# Edits to a minibinder against an Hsp90 activator homologue

The target is a Rhodobacterales protein containing an Activator of Hsp90 ATPase homologue 1/2-like C-terminal domain. Its binding site, formed mainly by loops and helices, mixes hydrophobic and charged side chains.

Target sequence: MTEKPKFMMQTYIRCTQDALWDALRDADAFQHYDFLEQRAKREGDNVTYMMPDGTVTLHARDLEVVPKTKLVTSFEPTWAPDDPPSRITYEIAVEGDFCCLTVLHEDLTNDPSDGTGDGWVRSIAGLKTWLETGKPAHFGGAYLMEQM

Starting binder, 70 residues in three helices: SEEEAVKEIKILIVKALYMAMTEKNLEKVEKHIDEVEEEIDEHLSGEDKEKLQKRLDRLKEMLEERIASQ

Modelled complex:
């Protein structure tokens, strides 16, 4: 019948495949491109995300890893503990000097117009900016959270 | 306990920050902020209340700036 809401976007990033893959997989890289300046800690297949003050915001678990080309993770925000996990798929295709990054977020409990889509736009813009310039890119609230 | 309430309210403040940056329906953002403020008033006191209320007030300022820029 009716499928759960989903969000999809693609972008092109002037970077190597390895650089993009490492940015997605290396928990320590996340802080450089997340618009909330969250930190990530990987323990095996599990990644815990937290604000600089230690507030845990998200749990994720690797569901499928095809090195360099595909990563599937769960998405389990702590502000919605009763919601079933949603699912994120990242796919990387090399096109000359660029990588095409596809993001698919499935099994959402709410319509992506409720902020999920805009959150992805900010997050991927940060990732693209950081990979292309080598400079951290935080589009938003870091100033508010620095007082935490 | 108050410790548990502080943890939960910090999470709700992060949600409010996320919404203030991404949510197009500003009335929903304001409603969530009001609900967090009620949780602060109901469950916290002293220094914890003061610190978290200051964070929430800062979010209110960010939201007002966003409205003014539209």
């Amino acid at each position: 019948m009716t499928e759960k809401p989903k969000f999809m976007m693609q972008t092109y990033i002037r970077c190597t495949q390895d650089a993009l893959w490492d940015a997605l997989r290396d928990a320590d890289a996340f802080q450089h491109y997340d618009f909330l300046e969250q930190r990530a800690k990987r323990e095996g297949d599990n990644v815990t995300y937290m604000m600089p003050d230690g507030t845990v915001t998200l749990h994720a678990r690797d569901l499928e890893v095809v090195p360099k080309t595909k990563l599937v993770t769960s998405f389990e925000p702590t502000w919605a503990p009763d919601d079933p996990p949603s699912r994120i798929t990242y796919e990387i295709a090399v096109e000359g000097d660029f990588c095409c990054l596809t993001v698919l977020h499935e099994d959402l409990t709410n319509d992506p117009s409720d902020g999920t889509g805009d959150g992805w736009v900010r997050s991927i813009a940060g990732l693209k900016t950081w990979l292309e310039t080598g400079k951290p890119a935080h589009f938003g609230g870091a100033y508010l959270m620095e007082q935490m | 306990s108050e410790e548990e309430a502080v943890k939960e309210i910090k999470i709700l403040i992060v949600k409010a920050l996320y919404m203030a940056m991404t949510e197009k329906n500003l009335e929903k953002v304001e409603k969530h902020i009001d609900e967090v403020e009620e949780e602060i008033d109901e469950h916290l006191s002293g220094e914890d209340k003061e610190k978290l209320q200051k964070r929430l007030d800062r979010l209110k300022e960010m939201l007002e700036e966003r409205i003014a820029s539209q």

All structures and changes in binding described here are computed, not measured. Each mutant edits the binder and is compared with the baseline, the best design up to that point.

## Lys15Glu and Leu17Ile

Together, Lys15Glu and Leu17Ile are predicted to compromise affinity severely. Both sit in helix 1, where Lys15 lies against target Trp79 and Leu17 against target Leu36, Gly141, Leu144 and Met145. The mutant cannot be placed reliably, so its contacts are unknown.

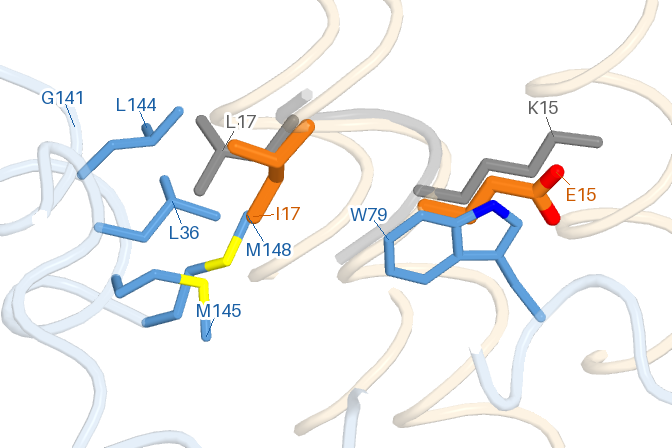
Leu17Ile and Lys15Glu near target Leu36, Trp79 and Met145, with old side chains gray, new ones orange and target residues blue. The close-ups each come from a single predicted structure, whose polar contacts are dashed; the discussion ignores those that don't recur across predictions.

## Lys24Tyr and Arg55Lys

Given Lys24Tyr and Arg55Lys, the mutant is expected to roughly equal the baseline. Loop position 24 makes no lasting contact either way. In helix 3, Lys55 preserves the salt bridge to target Asp53 and the packing on target Met148, suggesting that either positive side chain serves.

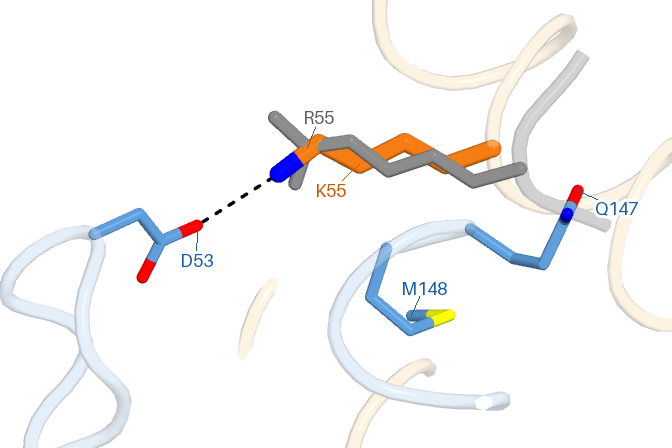
Arg55Lys beside target Asp53 and Met148.

## Lys10Thr and Lys15Leu

Compared with the baseline, the binder carrying Lys10Thr and Lys15Leu shows a large predicted loss of affinity. Lys10, in helix 1, only grazes target Asp53 and Thr55, while Lys15 rests on target Trp79. No dependable pose emerges, though a long, positive side chain may suit that aromatic ring.

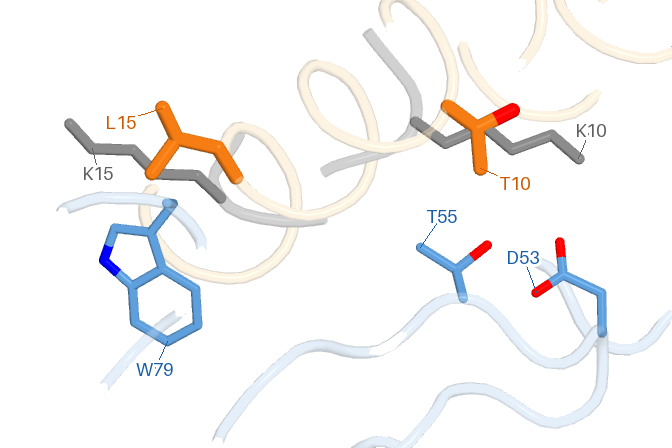
Lys10Thr and Lys15Leu near target Asp53, Thr55 and Trp79.

## Val14Ile and Lys24Arg

Predicted binding after Val14Ile and Lys24Arg is on par with the baseline. Ile14, in helix 1, meets target Met51 and Thr57 as valine does. Arg24 adds a salt bridge to target Asp118 without evident benefit.

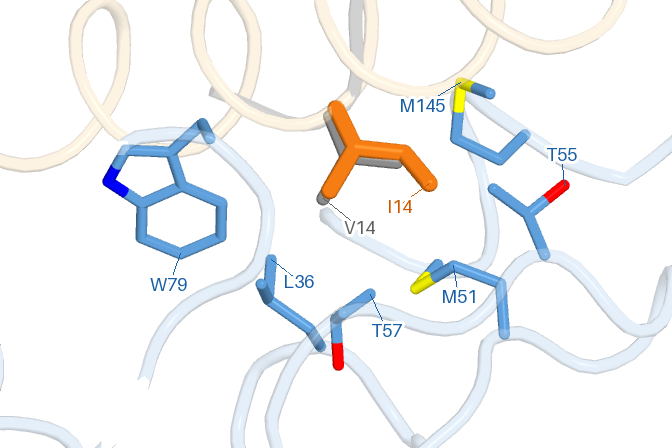
Val14Ile beside target Met51 and Thr57.

## Lys10Gln, Leu17Val and Arg58Leu

Lys10Gln, Leu17Val and Arg58Leu leave a weaker predicted binder. They remove a charge near target Asp53 and shorten two side chains that touch target Leu144, one being Arg58 in helix 3. The mutant's pose is too uncertain to reveal which matters.

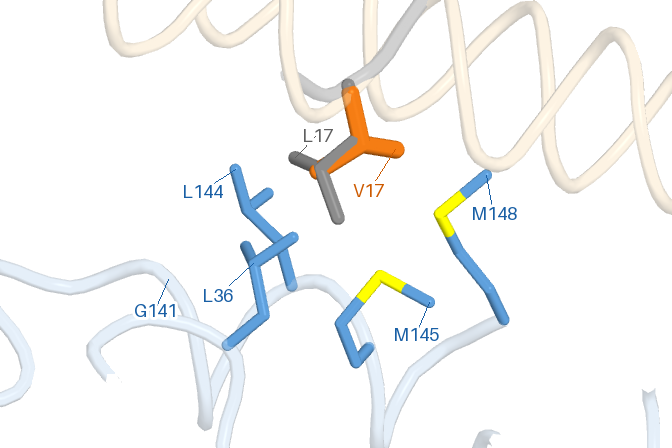
Leu17Val near target Leu36, Leu144 and Met145.

## Lys10Tyr and Met62Asn

Were the binder to take on Lys10Tyr and Met62Asn, the expected result would be a large loss of binding. Tyrosine adds bulk near target Thr55, and polar asparagine replaces a helix 3 methionine lying on target Leu144. Either could be unfavorable, but no reliable pose shows how.

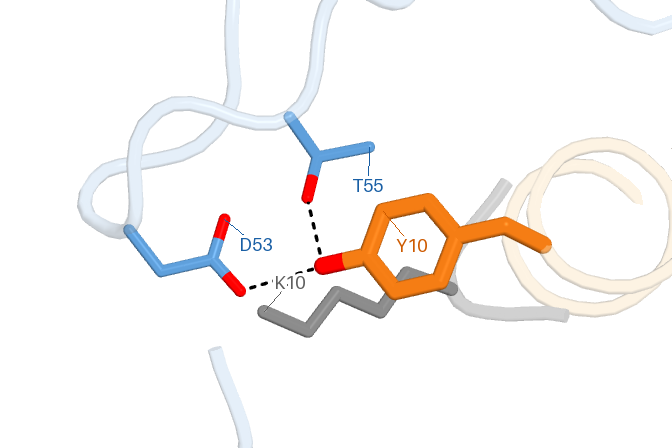
Lys10Tyr near target Asp53 and Thr55.

## Ile11Tyr and Tyr18Leu

Ile11Tyr with Tyr18Leu sharply lowers predicted affinity. In the baseline's helix 1, Ile11 contacts target Thr78 and Trp79, while Tyr18 contacts target Phe35 and Gly119 and hydrogen-bonds to the target's Gly115 backbone. The mutant's placement is unresolved; crowding at 11 or losing the ring at 18 are plausible causes.

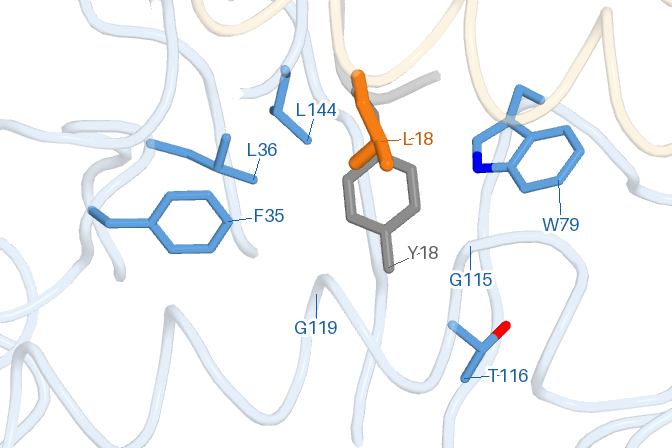
Tyr18Leu near target Phe35, Gly115 and Gly119.

## Glu8Arg and Arg58Tyr

Given Glu8Arg and Arg58Tyr, the mutant is expected to surpass the baseline. Position 8, in helix 1, has no stable contact before or after. Tyr58 trades arginine's contact with target Leu144 for target Gly141, Met145 and Met148, and binder Ile13 also reaches that Met145. An aromatic ring probably suits these methionines, although the edits are not separated. Both are carried forward.

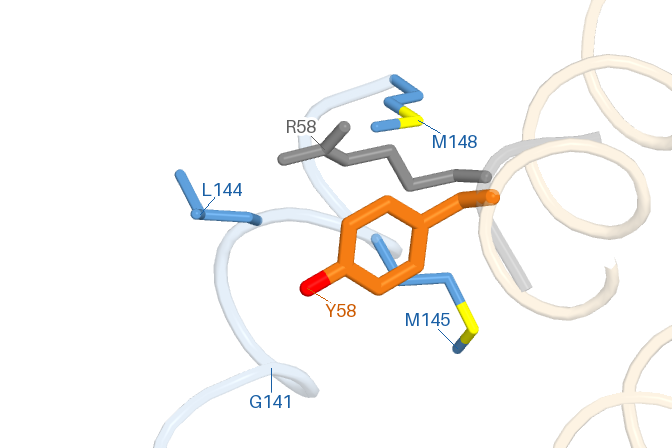
Arg58Tyr beside target Gly141, Met145 and Met148.

## Val14Ala and Lys51Leu

Relative to the baseline, the binder carrying Val14Ala and Lys51Leu shows a predicted gain in affinity. Ala14 keeps target Met51 but releases target Thr57, and position 51, in helix 3, still only brushes target Met148. These contacts do not explain the gain, though alanine and leucine both favor helices. Both edits join the baseline.

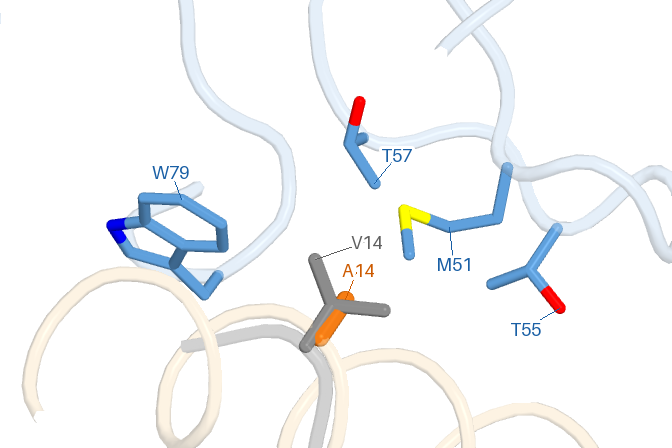
Val14Ala near target Met51 and Thr57.

## Met21Tyr and Tyr58Arg

Modelled binding after Met21Tyr and Tyr58Arg is worse than the baseline's. Met21, in helix 1, contacts target Phe35, Phe139 and Gly140. Tyr21 retains the first and adds hydrogen bonds to the target backbone at Phe139 and Gly141. Arg58, however, gives up target Met145 and Met148, which may outweigh those additions.

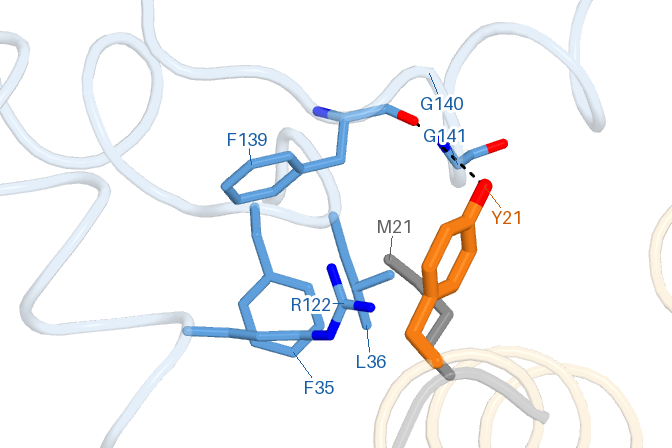
Met21Tyr among target Phe35, Arg122, Phe139 and Gly141.

## Met21Glu and Arg55Phe

Met21Glu and Arg55Phe leave a much weaker predicted binder. Glu21 gains a salt bridge to target Arg122 but loses target Phe139 and Gly140. Phe55 forfeits the bridge to target Asp53 and shifts toward target Leu144, Gln147 and Met148. That loss, or placing an acid against target Phe35, could be responsible.

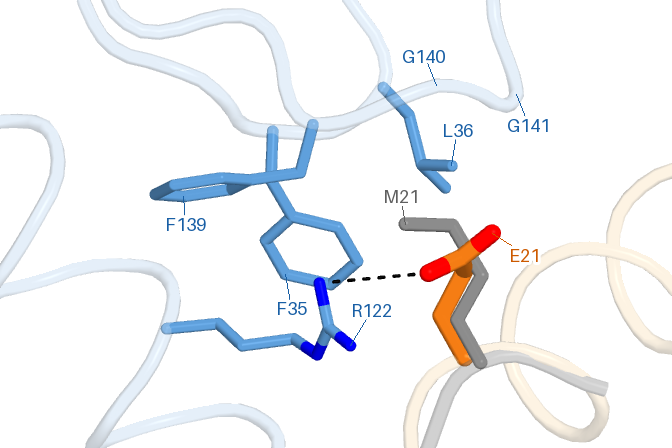
Met21Glu beside target Phe35 and Arg122.

## Tyr18Phe and Lys54Arg

Were the binder to adopt Tyr18Phe and Lys54Arg, predicted binding would improve. Phe18 keeps tyrosine's current partners, target Phe35, Leu36 and Trp79, and adds target Gly115, so the hydroxyl seems dispensable in this hydrophobic setting. In helix 3, where Lys54 has no lasting contact, Arg54 lies against target Met148 and hydrogen-bonds to its backbone. Either may help, and both are kept.

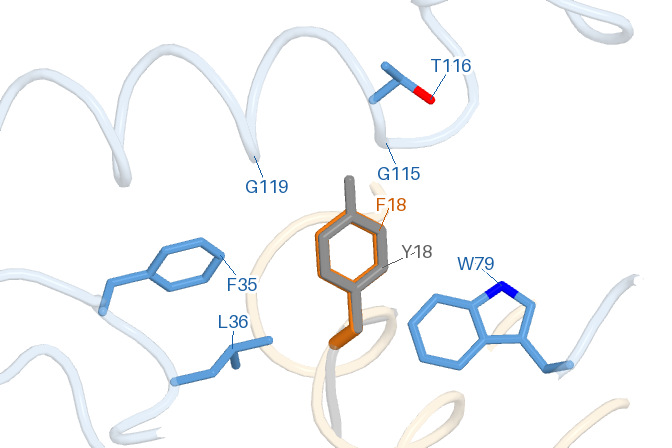
Tyr18Phe among target Phe35, Leu36, Trp79 and Gly115.

## Met21Gln and Glu38Ala

Met21Gln with Glu38Ala essentially spares predicted affinity. Gln21 loses methionine's packing but retains its backbone hydrogen bond to target Arg122, and position 38, in helix 2, stays out of contact. A new salt bridge from binder Lys24 to target Asp118 may compensate. Neither edit is kept.

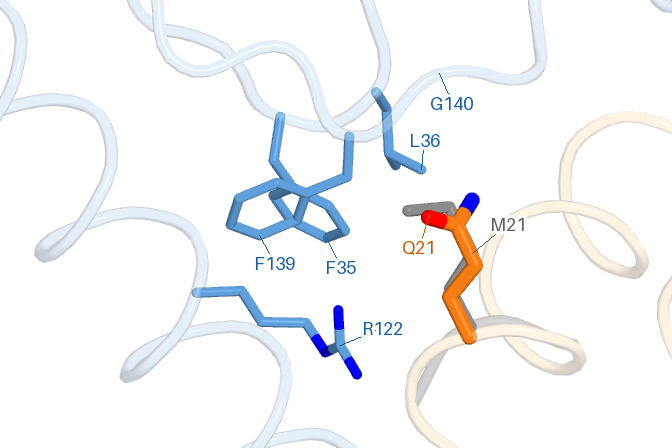
Met21Gln near target Phe35 and Arg122.

## Glu23Val, Asn25Asp and Ser69Ala

Given Glu23Val, Asn25Asp and Ser69Ala, the mutant is expected to bind better than the baseline. Loop residue Glu23 presses against the like-charged target Asp114, whereas Val23 only skims it. Relieving that repulsion is a plausible cause, although the new Asp25 also grazes this aspartate. Position 69, in helix 3, stays out of contact. All three are carried forward.

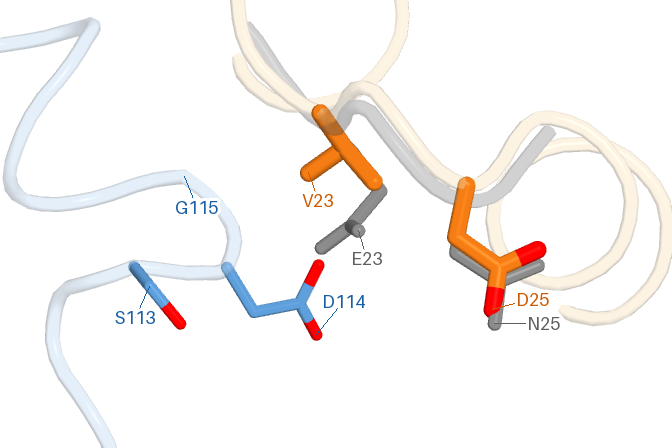
Glu23Val and Asn25Asp near target Asp114 and Gly115.

## Leu17Val and Val23Ala

Against the baseline, the binder carrying Leu17Val and Val23Ala shows a steep predicted drop in affinity. Leu17 reaches target Leu36, Gly141, Ala142 and Met145; the shorter valine meets only target Leu144. Binder Ile13 and Arg54 also lose packing. Position 23 remains marginal, which points to position 17 as the likelier cause.

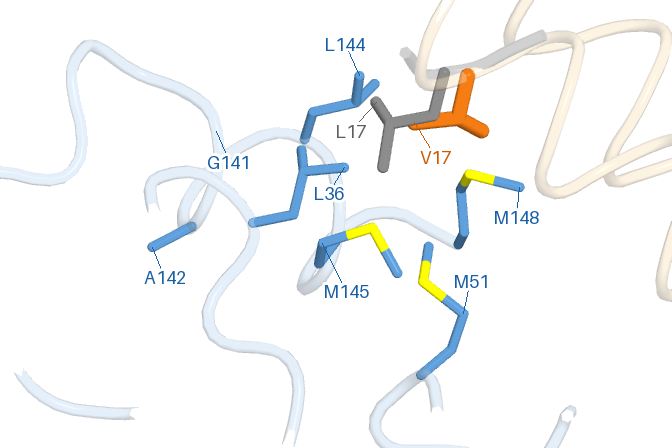
Leu17Val among target Leu36, Ala142, Leu144 and Met145.

## Phe18Ile and Tyr58Ile

Predicted binding after Phe18Ile and Tyr58Ile falls below the baseline's. Ile18 retains only target Trp79, Ile58 slips from target Leu144 and Met145 toward Gln147, and binder Arg54 leaves target Met148. Hydrophobicity alone apparently cannot replace the reach of the two rings.

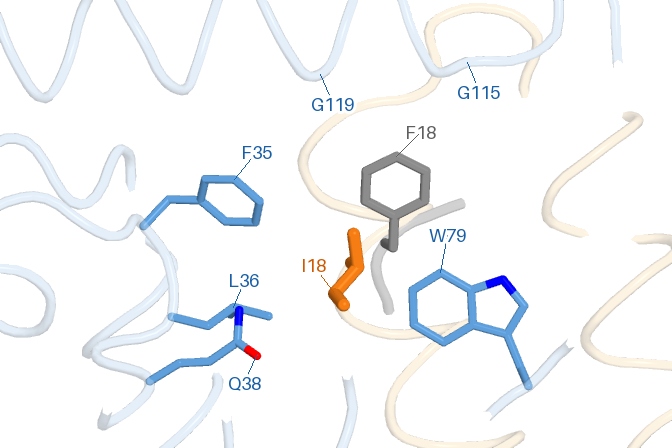
Phe18Ile near target Phe35, Leu36 and Trp79.

## Lys24Arg and Tyr58His

Lys24Arg and Tyr58His leave the binder weaker in prediction. Arg24 keeps lysine's salt bridge to target Asp118, but His58 exchanges target Leu144, Met145 and Met148 for Gln147. Since Lys24Arg is tolerated in an earlier mutant, the smaller, more polar ring is the probable liability.

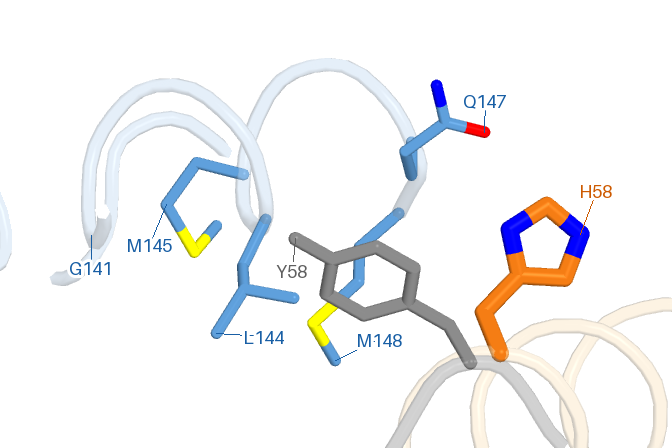
Tyr58His near target Met145, Gln147 and Met148.

## Ala14Pro and Lys28Arg

With Ala14Pro and Lys28Arg, the expected result would be a loss of binding. Pro14 adds target Thr57 to Met51, and Arg28, in helix 2, turns a glancing contact with target Asp114 into a salt bridge and a hydrogen bond. These gains do not explain the outcome; proline may strain helix 1, where Lys10 loses target Thr55.

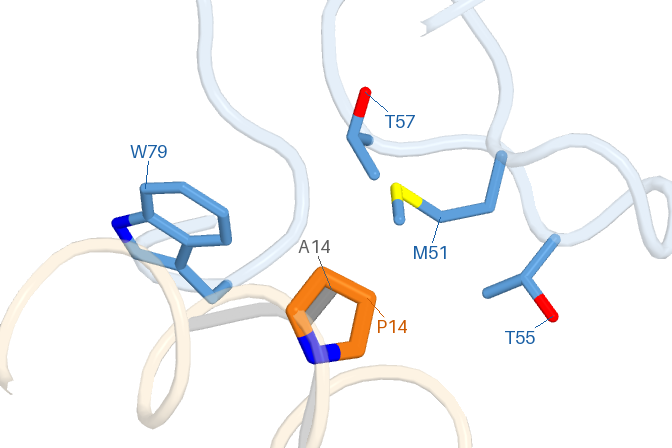
Ala14Pro beside target Met51 and Thr57.

## Leu17Ile and Arg55Gly

Leu17Ile with Arg55Gly is predicted to compromise affinity heavily. Ile17 keeps target Leu36 but trades Gly141, Ala142 and Met145 for Leu144 and Met148. Gly55 abandons the salt bridge to target Asp53 and may loosen helix 3, where Arg54 loses target Met148. Both edits could contribute.

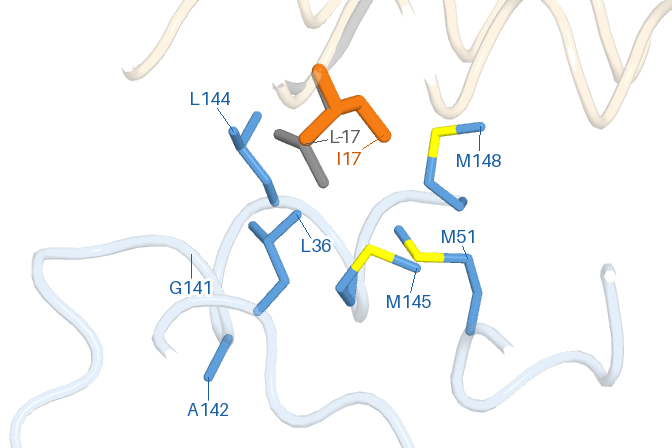
Leu17Ile among target Leu36, Leu144, Met145 and Met148.

## The resulting design and the target's preferences

The best design carries Glu8Arg, Val14Ala, Tyr18Phe, Glu23Val, Asn25Asp, Lys51Leu, Lys54Arg, Arg58Tyr and Ser69Ala. It has a confidently modelled interface and is predicted to bind far better than the starting binder.

Final sequence: SEEEAVKRIKILIAKALFMAMTVKDLEKVEKHIDEVEEEIDEHLSGEDKELLQRRLDYLKEMLEERIAAQ

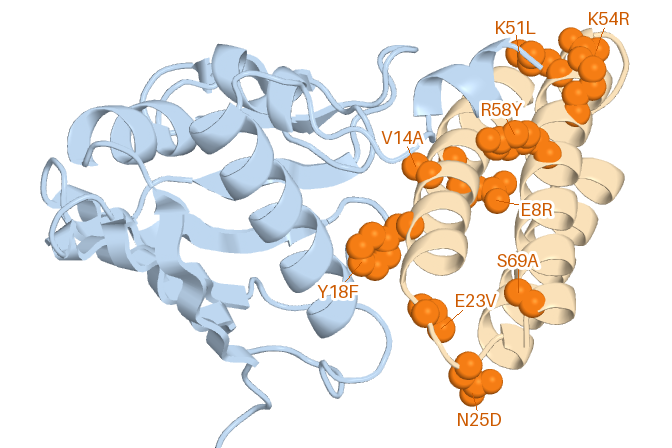
The final complex, with the target pale blue, the binder pale orange and side chains that differ from the start as orange spheres.

Because edits come in groups, individual preferences are inferences. In binder helix 1, the predictions favor leucine at 17 against target Leu36 and Met145, phenylalanine at 18 among target Phe35, Leu36 and Trp79, and Ile11 and Lys15 flanking that tryptophan. Position 14 accepts alanine, valine or isoleucine, and position 21 methionine or glutamine, with its backbone bonded to target Arg122.

In binder helix 3, they favor tyrosine at 58 over the target's methionines, arginine at 54 beside target Met148, and a positive side chain at 55 for target Asp53. They disfavor valine or isoleucine at 17, losing the large rings at 18 and 58, an acid at 21 or 23, and proline or glycine within the contacting helices. Added salt bridges do not reliably improve predicted binding, whereas the favored designs keep the central hydrophobic contacts intact.